The target is a PadR family transcriptional regulator from Actinomycetes. The site of interest centres on a loop between two helices and extends onto the neighbouring strands.

Target sequence: MGKLLTEMLKGTLEGIVLAILSGRPAYGYEITAWLRDQGFSDIAEGTVYALLVRIERRGLVDVEKVPSEKGPPRKVYSLNAQGREYLEEFWRTWSFLAERLEQLREEGK

The binder is a nanobody, starting from this sequence: QLQLVESGGGLVQAGGSMRLSCAASRNIIDIVMGWHRQAPGKQRELVAQILEKATIYADSVKGRFTISRDNTKNTVYLQMNSLKVEDTAVYYCAAHRNLSKTPYWGQGTQVTVSS

In silico complex, binder last:
Amino acid sequence: MGKLLTEMLKGTLEGIVLAILSGRPAYGYEITAWLRDQGFSDIAEGTVYALLVRIERRGLVDVEKVPSEKGPPRKVYSLNAQGREYLEEFWRTWSFLAERLEQLREEGK
Amino acid sequence: QLQLVESGGGLVQAGGSMRLSCAASRNIIDIVMGWHRQAPGKQRELVAQILEKATIYADSVKGRFTISRDNTKNTVYLQMNSLKVEDTAVYYCAAHRNLSKTPYWGQGTQVTVSS
């Protein structure tokens, strides 16, 4: 279970994170916590941070640094227009894949 | 529990402005606060959300509406400018404590834009 989920996530985690951000702005730690709460318990915090750095560099999100009482500032992420366009393509691609997989499953019955 | 009380709604002419307020019963730091609206016969739709200074707006209100917050008063505002008849709706304040939980909702305040 964990290994297969990890392999499937390699191609979809970026879309999942963008989808979370399309619903509301979020701190990075909230994204990691949500993923673990939804059953993605094997996701390393560093994996999510590396992904967030990448989508910021690609211009898909806006970032606000928020002071914290102790430690480094926290980052608040929000989806921007380019990120919304990418997310729409992600959903279309996912729907295509899901439909084809269902057809294959029905044919194998 | 977190209680939300909206105020500031009413009747306004098209092209006018109106400011809605949402007072929260508890601290709203680190909580995503937002406004949704529901026109007659339509589903409730997102208008704006804010976490710290990060904001999201529906396309239909971008450039006309501004969400802001005052953490010292536990209050969120929606400044609505250049109002249109299609902005007529009941406006609801919402608070999302985390990503996976049902939001808290206010009772709503009516905004009516007349031509």

Residues are numbered sequentially along each chain, without an antibody numbering scheme. All structures and binding effects here are computed, so however believable they look, none has been measured.

The target's loop runs through R24, P25, A26 and Y27. The flanking helices supply I20, L21, G23, E30 and W34, and the strands supply E64, V66, R74 and V76. In the starting model, the nanobody's CDR2 lies across the loop and strands, CDR1 meets R24, Y27 and R74, and CDR3 reaches the helices. Each candidate makes one swap in the baseline, meaning the best design so far, and is compared with it.

The first candidate changes E to K at position 52, in CDR2, and is predicted to weaken binding. The original glutamate rests against the target's strand residues V66 and V76. With lysine, the model cannot place the nanobody reliably, so there are no new contacts to inspect. A long, positive side chain may be unwelcome at a site that already carries R74, but that is only an inference. The starting design remains the baseline.

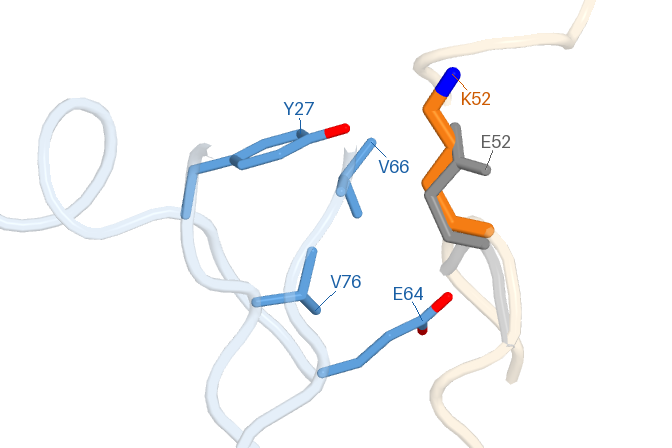
E to K at position 52, with the old side chain in gray, the new one in orange, and target residues Y27, E64, V66 and V76 in blue. Throughout, dashed lines are the polar contacts of just the one model drawn; some don't hold up in repeat predictions, and the text doesn't count them.

Swapping S to G at position 100, in CDR3, leaves predicted binding about the same. Serine only grazes the target's W34, D37 and Q38, and glycine keeps just a faint touch on W34. The side chain appears to contribute little, and the swap is not kept.

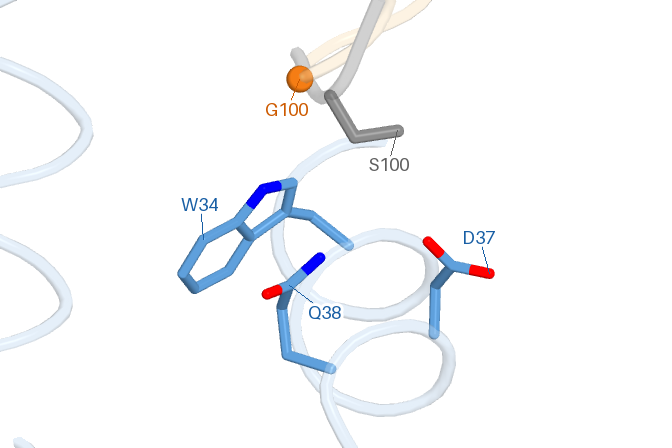
S to G at position 100, beside target residues W34, D37 and Q38.

Changing I to Q at position 56, in CDR2, is predicted to strengthen binding. Isoleucine lies against the target's R24 and P25. Glutamine preserves that packing and adds hydrogen bonds to the target backbone at L21 and R24. Nearby, the binder's Q49 gains a hydrogen bond to the backbone of G23 and settles against P25.

The likely lesson is that where a helix gives way to a loop, backbone groups are left available for hydrogen bonding. A hydrocarbon side chain can only cover them, whereas an amide can pair with them. Q56 joins the baseline.

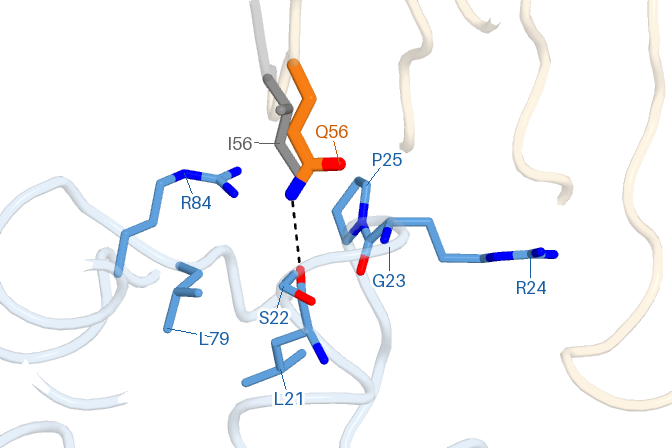
I to Q at position 56, with the target's L21, S22, G23, R24 and P25.

With N to Q at position 98, in CDR3, predicted binding is essentially unchanged. Asparagine only brushes the target's R24, and the longer glutamine finds no consistent partner. Neither amide has much of a role in these models, and N98 stays.

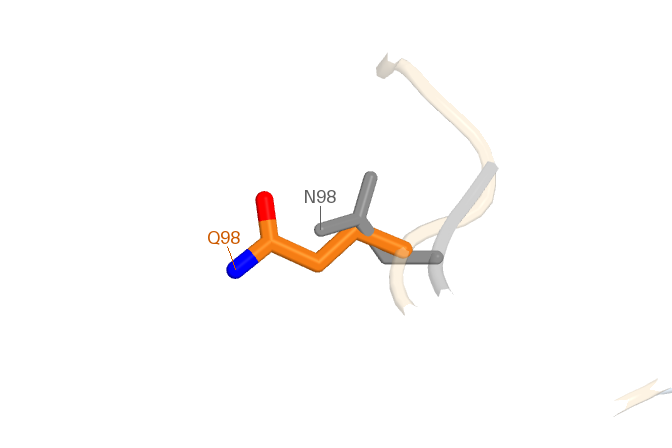
N to Q at position 98, with no target residue near enough to be drawn.

The swap of K to H at position 53, in CDR2, makes little difference to predicted binding. Lysine sits against the target's E64 and hydrogen bonds to it through the binder's backbone. Histidine retains both interactions and adds a side-chain hydrogen bond to E64. The backbone contact, which either residue can make, may be what matters here. The baseline keeps K53.

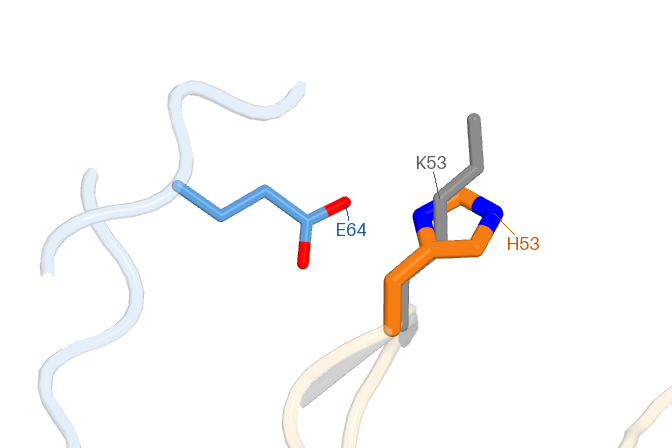
K to H at position 53, next to the target's E64.

Changing L to I at position 51, also in CDR2, is predicted to weaken binding sharply. Leucine nestles among the target's P25, A26, Y27 and V76, bridging the loop and a strand. The isoleucine candidate has no dependable modelled arrangement on the target.

The two side chains are equal in size and similarly hydrophobic, but isoleucine branches right next to the backbone and leucine one carbon further out. The result suggests that this spot selects for shape as well as hydrophobicity. L51 stays.

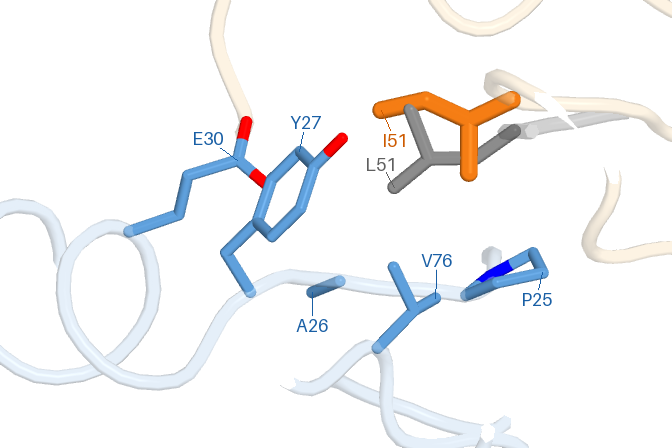
L to I at position 51, among target residues P25, A26, Y27, E30 and V76.

A candidate with N to Y at position 98 is predicted to bind about as well as the baseline. Where asparagine skims the target's R24, tyrosine leans on the helix at E30 and A33. However, the binder's neighbouring L99 loses its packing against I20, R24 and E30. The gain at one position plausibly cancels the loss at the next, and the swap is set aside.

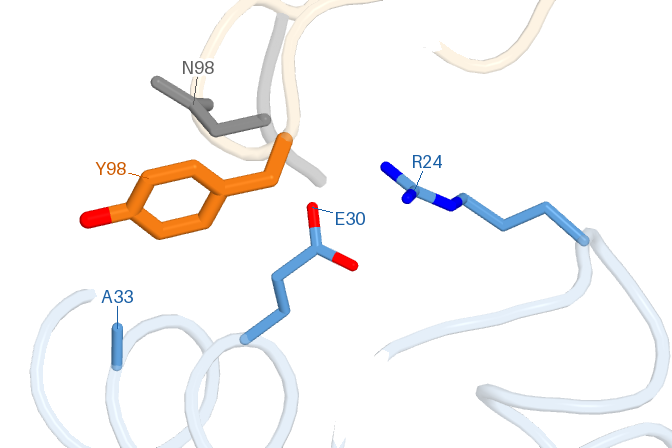
N to Y at position 98, with the target's R24, E30 and A33.

Swapping Q to K at position 49, in CDR2, has no clear effect on predicted binding. Lysine still hydrogen bonds to the target backbone at G23 and lies against R24, although it gives up glutamine's contact with P25. Both side chains are long and can donate a hydrogen bond, which may explain why either serves. Q49 is retained.

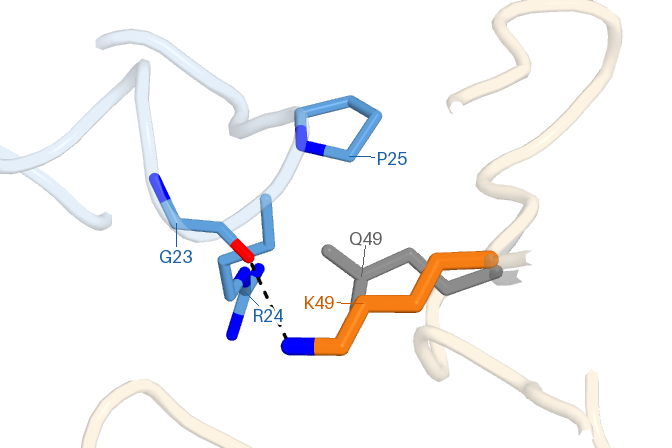
Q to K at position 49, alongside target residues G23, R24 and P25.

The change of Q to V at position 56 is predicted to weaken binding. Valine still touches the target's P25, but loses the packing on R24 and the hydrogen bonds to the backbone of L21 and R24. The binder's Q49 also lets go of G23 and P25. Together with the earlier isoleucine, this suggests that nonpolar contact alone is second best here, and that glutamine helps hold its neighbour in place. The baseline keeps Q56.

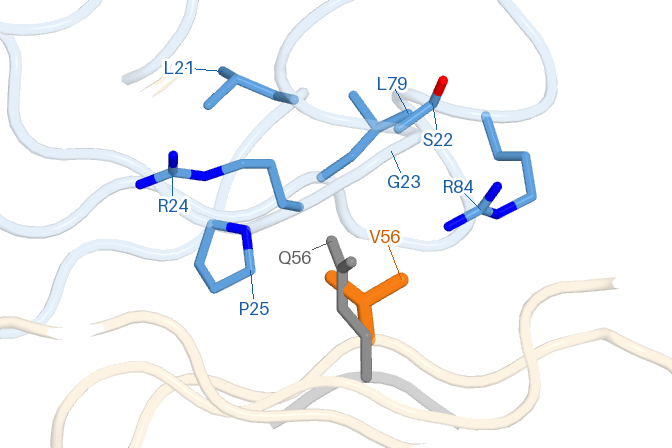
Q to V at position 56, with the target stretch from L21 to P25.

In CDR1, swapping D to Q at position 30 leaves predicted binding roughly level. Aspartate forms a salt bridge with the target's R74, and both packs against and hydrogen bonds to Y27. Glutamine keeps only the packing, while the binder's E52 picks up a hydrogen bond to Y27. That replacement may offset the loss, and salt bridges exposed to water often contribute less than they seem to. D30 stays.

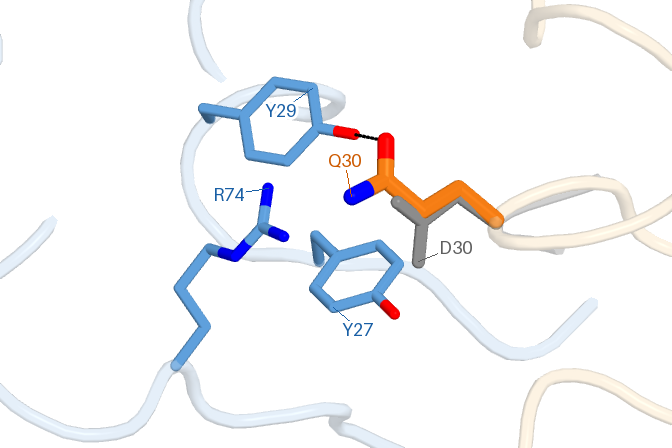
D to Q at position 30, near the target's Y27, Y29 and R74.

Changing L to F at position 99, in CDR3, is predicted to neither strengthen nor weaken binding. Leucine fits against the target's I20, R24, E30 and W34, and phenylalanine covers the same residues while also reaching A26. This patch combines hydrophobic residues with charged ones whose carbon stems can offer packing surface, and it seems to accept either large nonpolar side chain. L99 remains in the baseline.

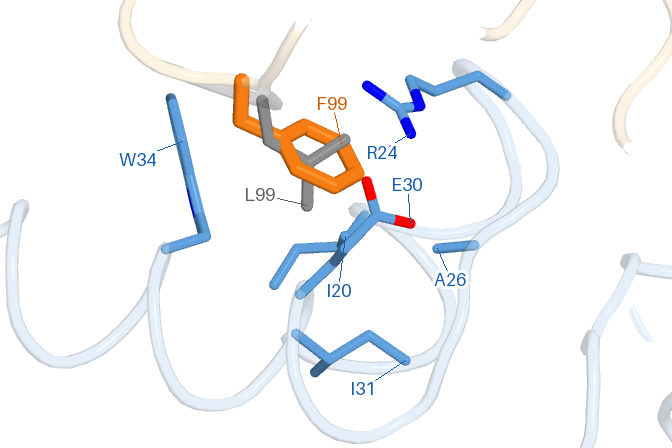
L to F at position 99, among target residues I20, R24, A26, E30, I31 and W34.

The swap of V to L at position 32, in CDR1, is predicted to strengthen binding. Valine contacts only the target's R24, while the longer leucine extends to P25 as well. Elsewhere, the binder's E52 gains a hydrogen bond to Y27, and its Q49 slips off P25. Leucine probably fills the space beside the loop more snugly, although the accompanying shifts may contribute too. L32 is carried forward with Q56.

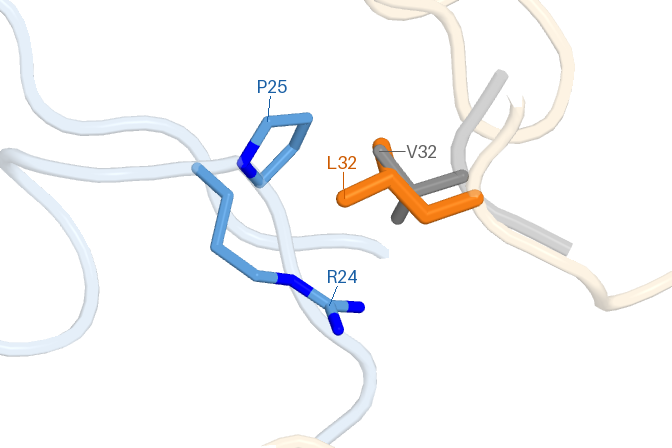
V to L at position 32, beside the target's R24 and P25.

Swapping H to Q at position 96, in CDR3, is predicted to strengthen binding. Histidine hardly reaches the target's R24, whereas glutamine forms a hydrogen bond with it. Arginine is a good donor, and an amide oxygen on a flexible arm may meet it more easily than a rigid ring can.

The effect also spreads along CDR3, where L99 gains a hydrogen bond from its backbone to the target's E30 and new packing against I31. The binder's L32 loses its contact with P25, apparently an affordable cost. The baseline now contains L32, Q56 and Q96.

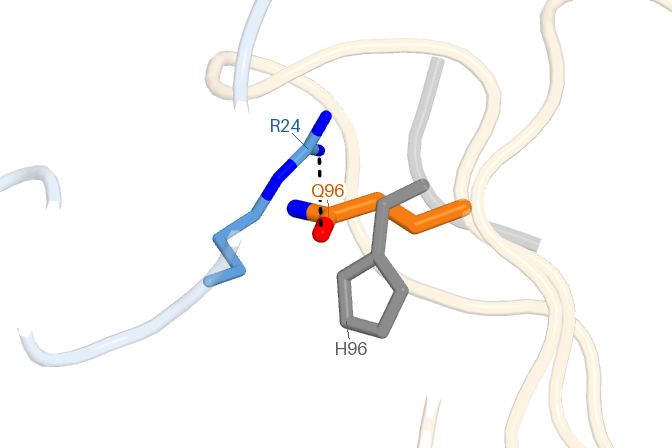
H to Q at position 96, with the target's R24.

A swap of N to S at position 98 leaves predicted binding where it is. In the current baseline, asparagine rests against the target's E30, and the smaller serine does likewise. With glutamine and tyrosine also making no clear difference earlier, this position looks tolerant of size. N98 is kept.

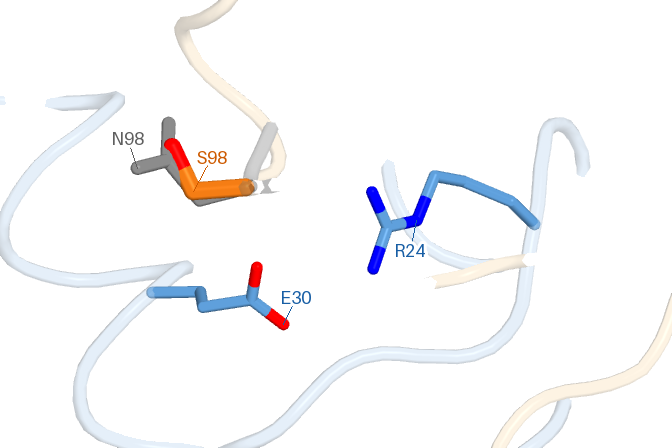
N to S at position 98, near target residues R24 and E30.

With E to V at position 52, binding is predicted to stay much the same. Glutamate now hydrogen bonds to the target's Y27 and lies against V66 and V76, but it also sits close to the similarly charged E64. Valine drops the hydrogen bond and the V76 contact, removes the charge conflict, and packs against E64 and V66.

These effects may balance. Since a neutral residue is tolerated, the earlier lysine result probably reflects something lysine brings, such as its positive charge or length, more than the loss of glutamate. The baseline retains E52.

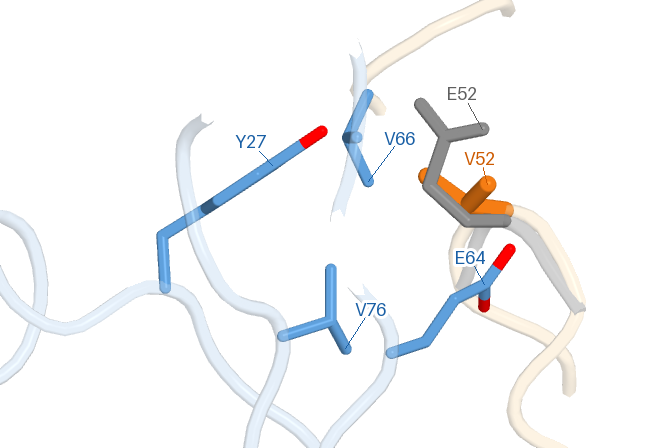
E to V at position 52, with the target's Y27, E64, V66 and V76.

Changing Q to W at position 56 is predicted to weaken binding greatly. In this baseline, glutamine hydrogen bonds to the target backbone at L21 and lies against R24 and P25. Tryptophan yields no trustworthy model of the complex, so the cause cannot be read from new contacts. Its broad, rigid ring plausibly crowds the end of the helix and cannot reproduce the amide's bonding geometry. Q56 stays.

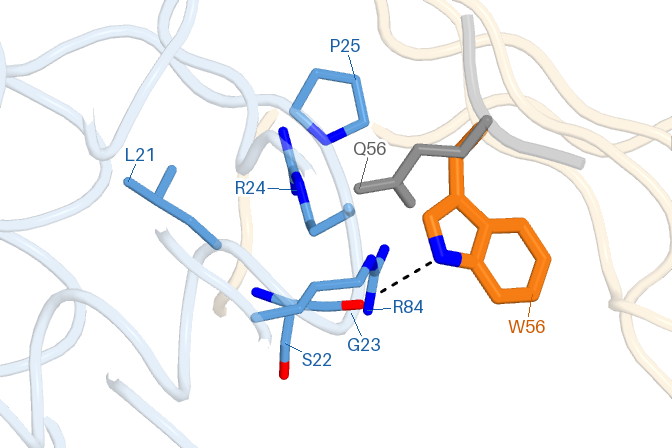
Q to W at position 56, alongside target residues L21, S22, G23, R24 and P25.

The swap of A to R at position 54, in CDR2, is predicted to weaken binding. Alanine touches the target's P25 and makes a hydrogen bond from its backbone to E64. Arginine packs against P25, E64 and V76, forms a salt bridge with D62 and hydrogen bonds to S78. However, the backbone bond to E64 disappears, and the binder's D30 no longer packs against Y27.

A longer list of contacts need not mean a better interface. Accommodating arginine may pull CDR2 out of its close fit against the strand, and pinning down such a flexible side chain has its own cost. A54 is retained.

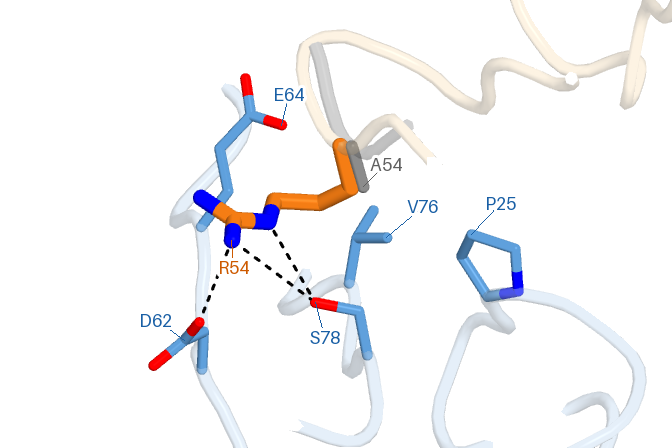
A to R at position 54, with the target's P25, D62, E64, V76 and S78.

The best design overall carries V to L at position 32, I to Q at position 56 and H to Q at position 96. It is predicted to bind far more strongly than the starting nanobody, although confidence in its modelled interface is only moderate.

Final sequence: QLQLVESGGGLVQAGGSMRLSCAASRNIIDILMGWHRQAPGKQRELVAQILEKATQYADSVKGRFTISRDNTKNTVYLQMNSLKVEDTAVYYCAAQRNLSKTPYWGQGTQVTVSS

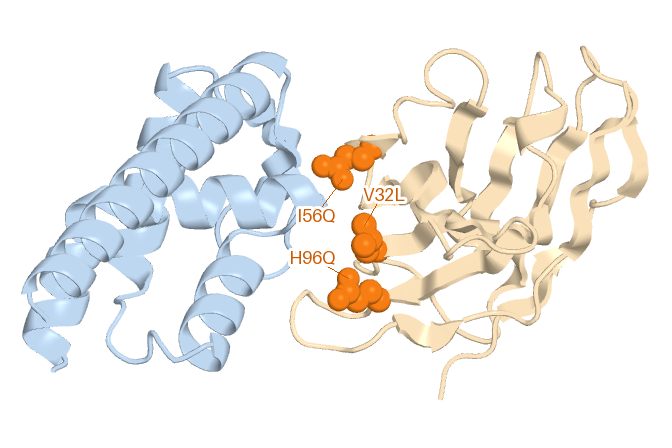
The whole final complex, with the target in pale blue, the binder in pale orange, and the side chains that differ from the start as orange spheres.

Against this target, the predictions favor a binder that surrounds the loop at R24 and P25 with close packing and well-placed hydrogen bonds. For packing, they favor leucine at binder position 51, between the loop and the strand, and leucine at 32, against R24. For hydrogen bonds, they favor glutamine at 56, facing the target backbone, and glutamine at 96, facing R24. Either glutamine or lysine at 49 can reach the backbone of G23.

On the helix side, a large nonpolar residue at binder position 99, leucine or phenylalanine, covers the patch around the target's I20 and W34. On the strand side, the binder's backbone at 53 and 54 holds the target's E64, with small alanine preferred to arginine at 54. Binder positions 30, 53, 98 and 100 tolerate the swaps tried, and 52 accepts glutamate or valine.

The predictions disfavor isoleucine at 51 and tryptophan at 56 most strongly. They also argue against branched hydrocarbons at 56, lysine at 52, and extra side-chain contacts at 54 that come at the expense of its backbone hydrogen bond.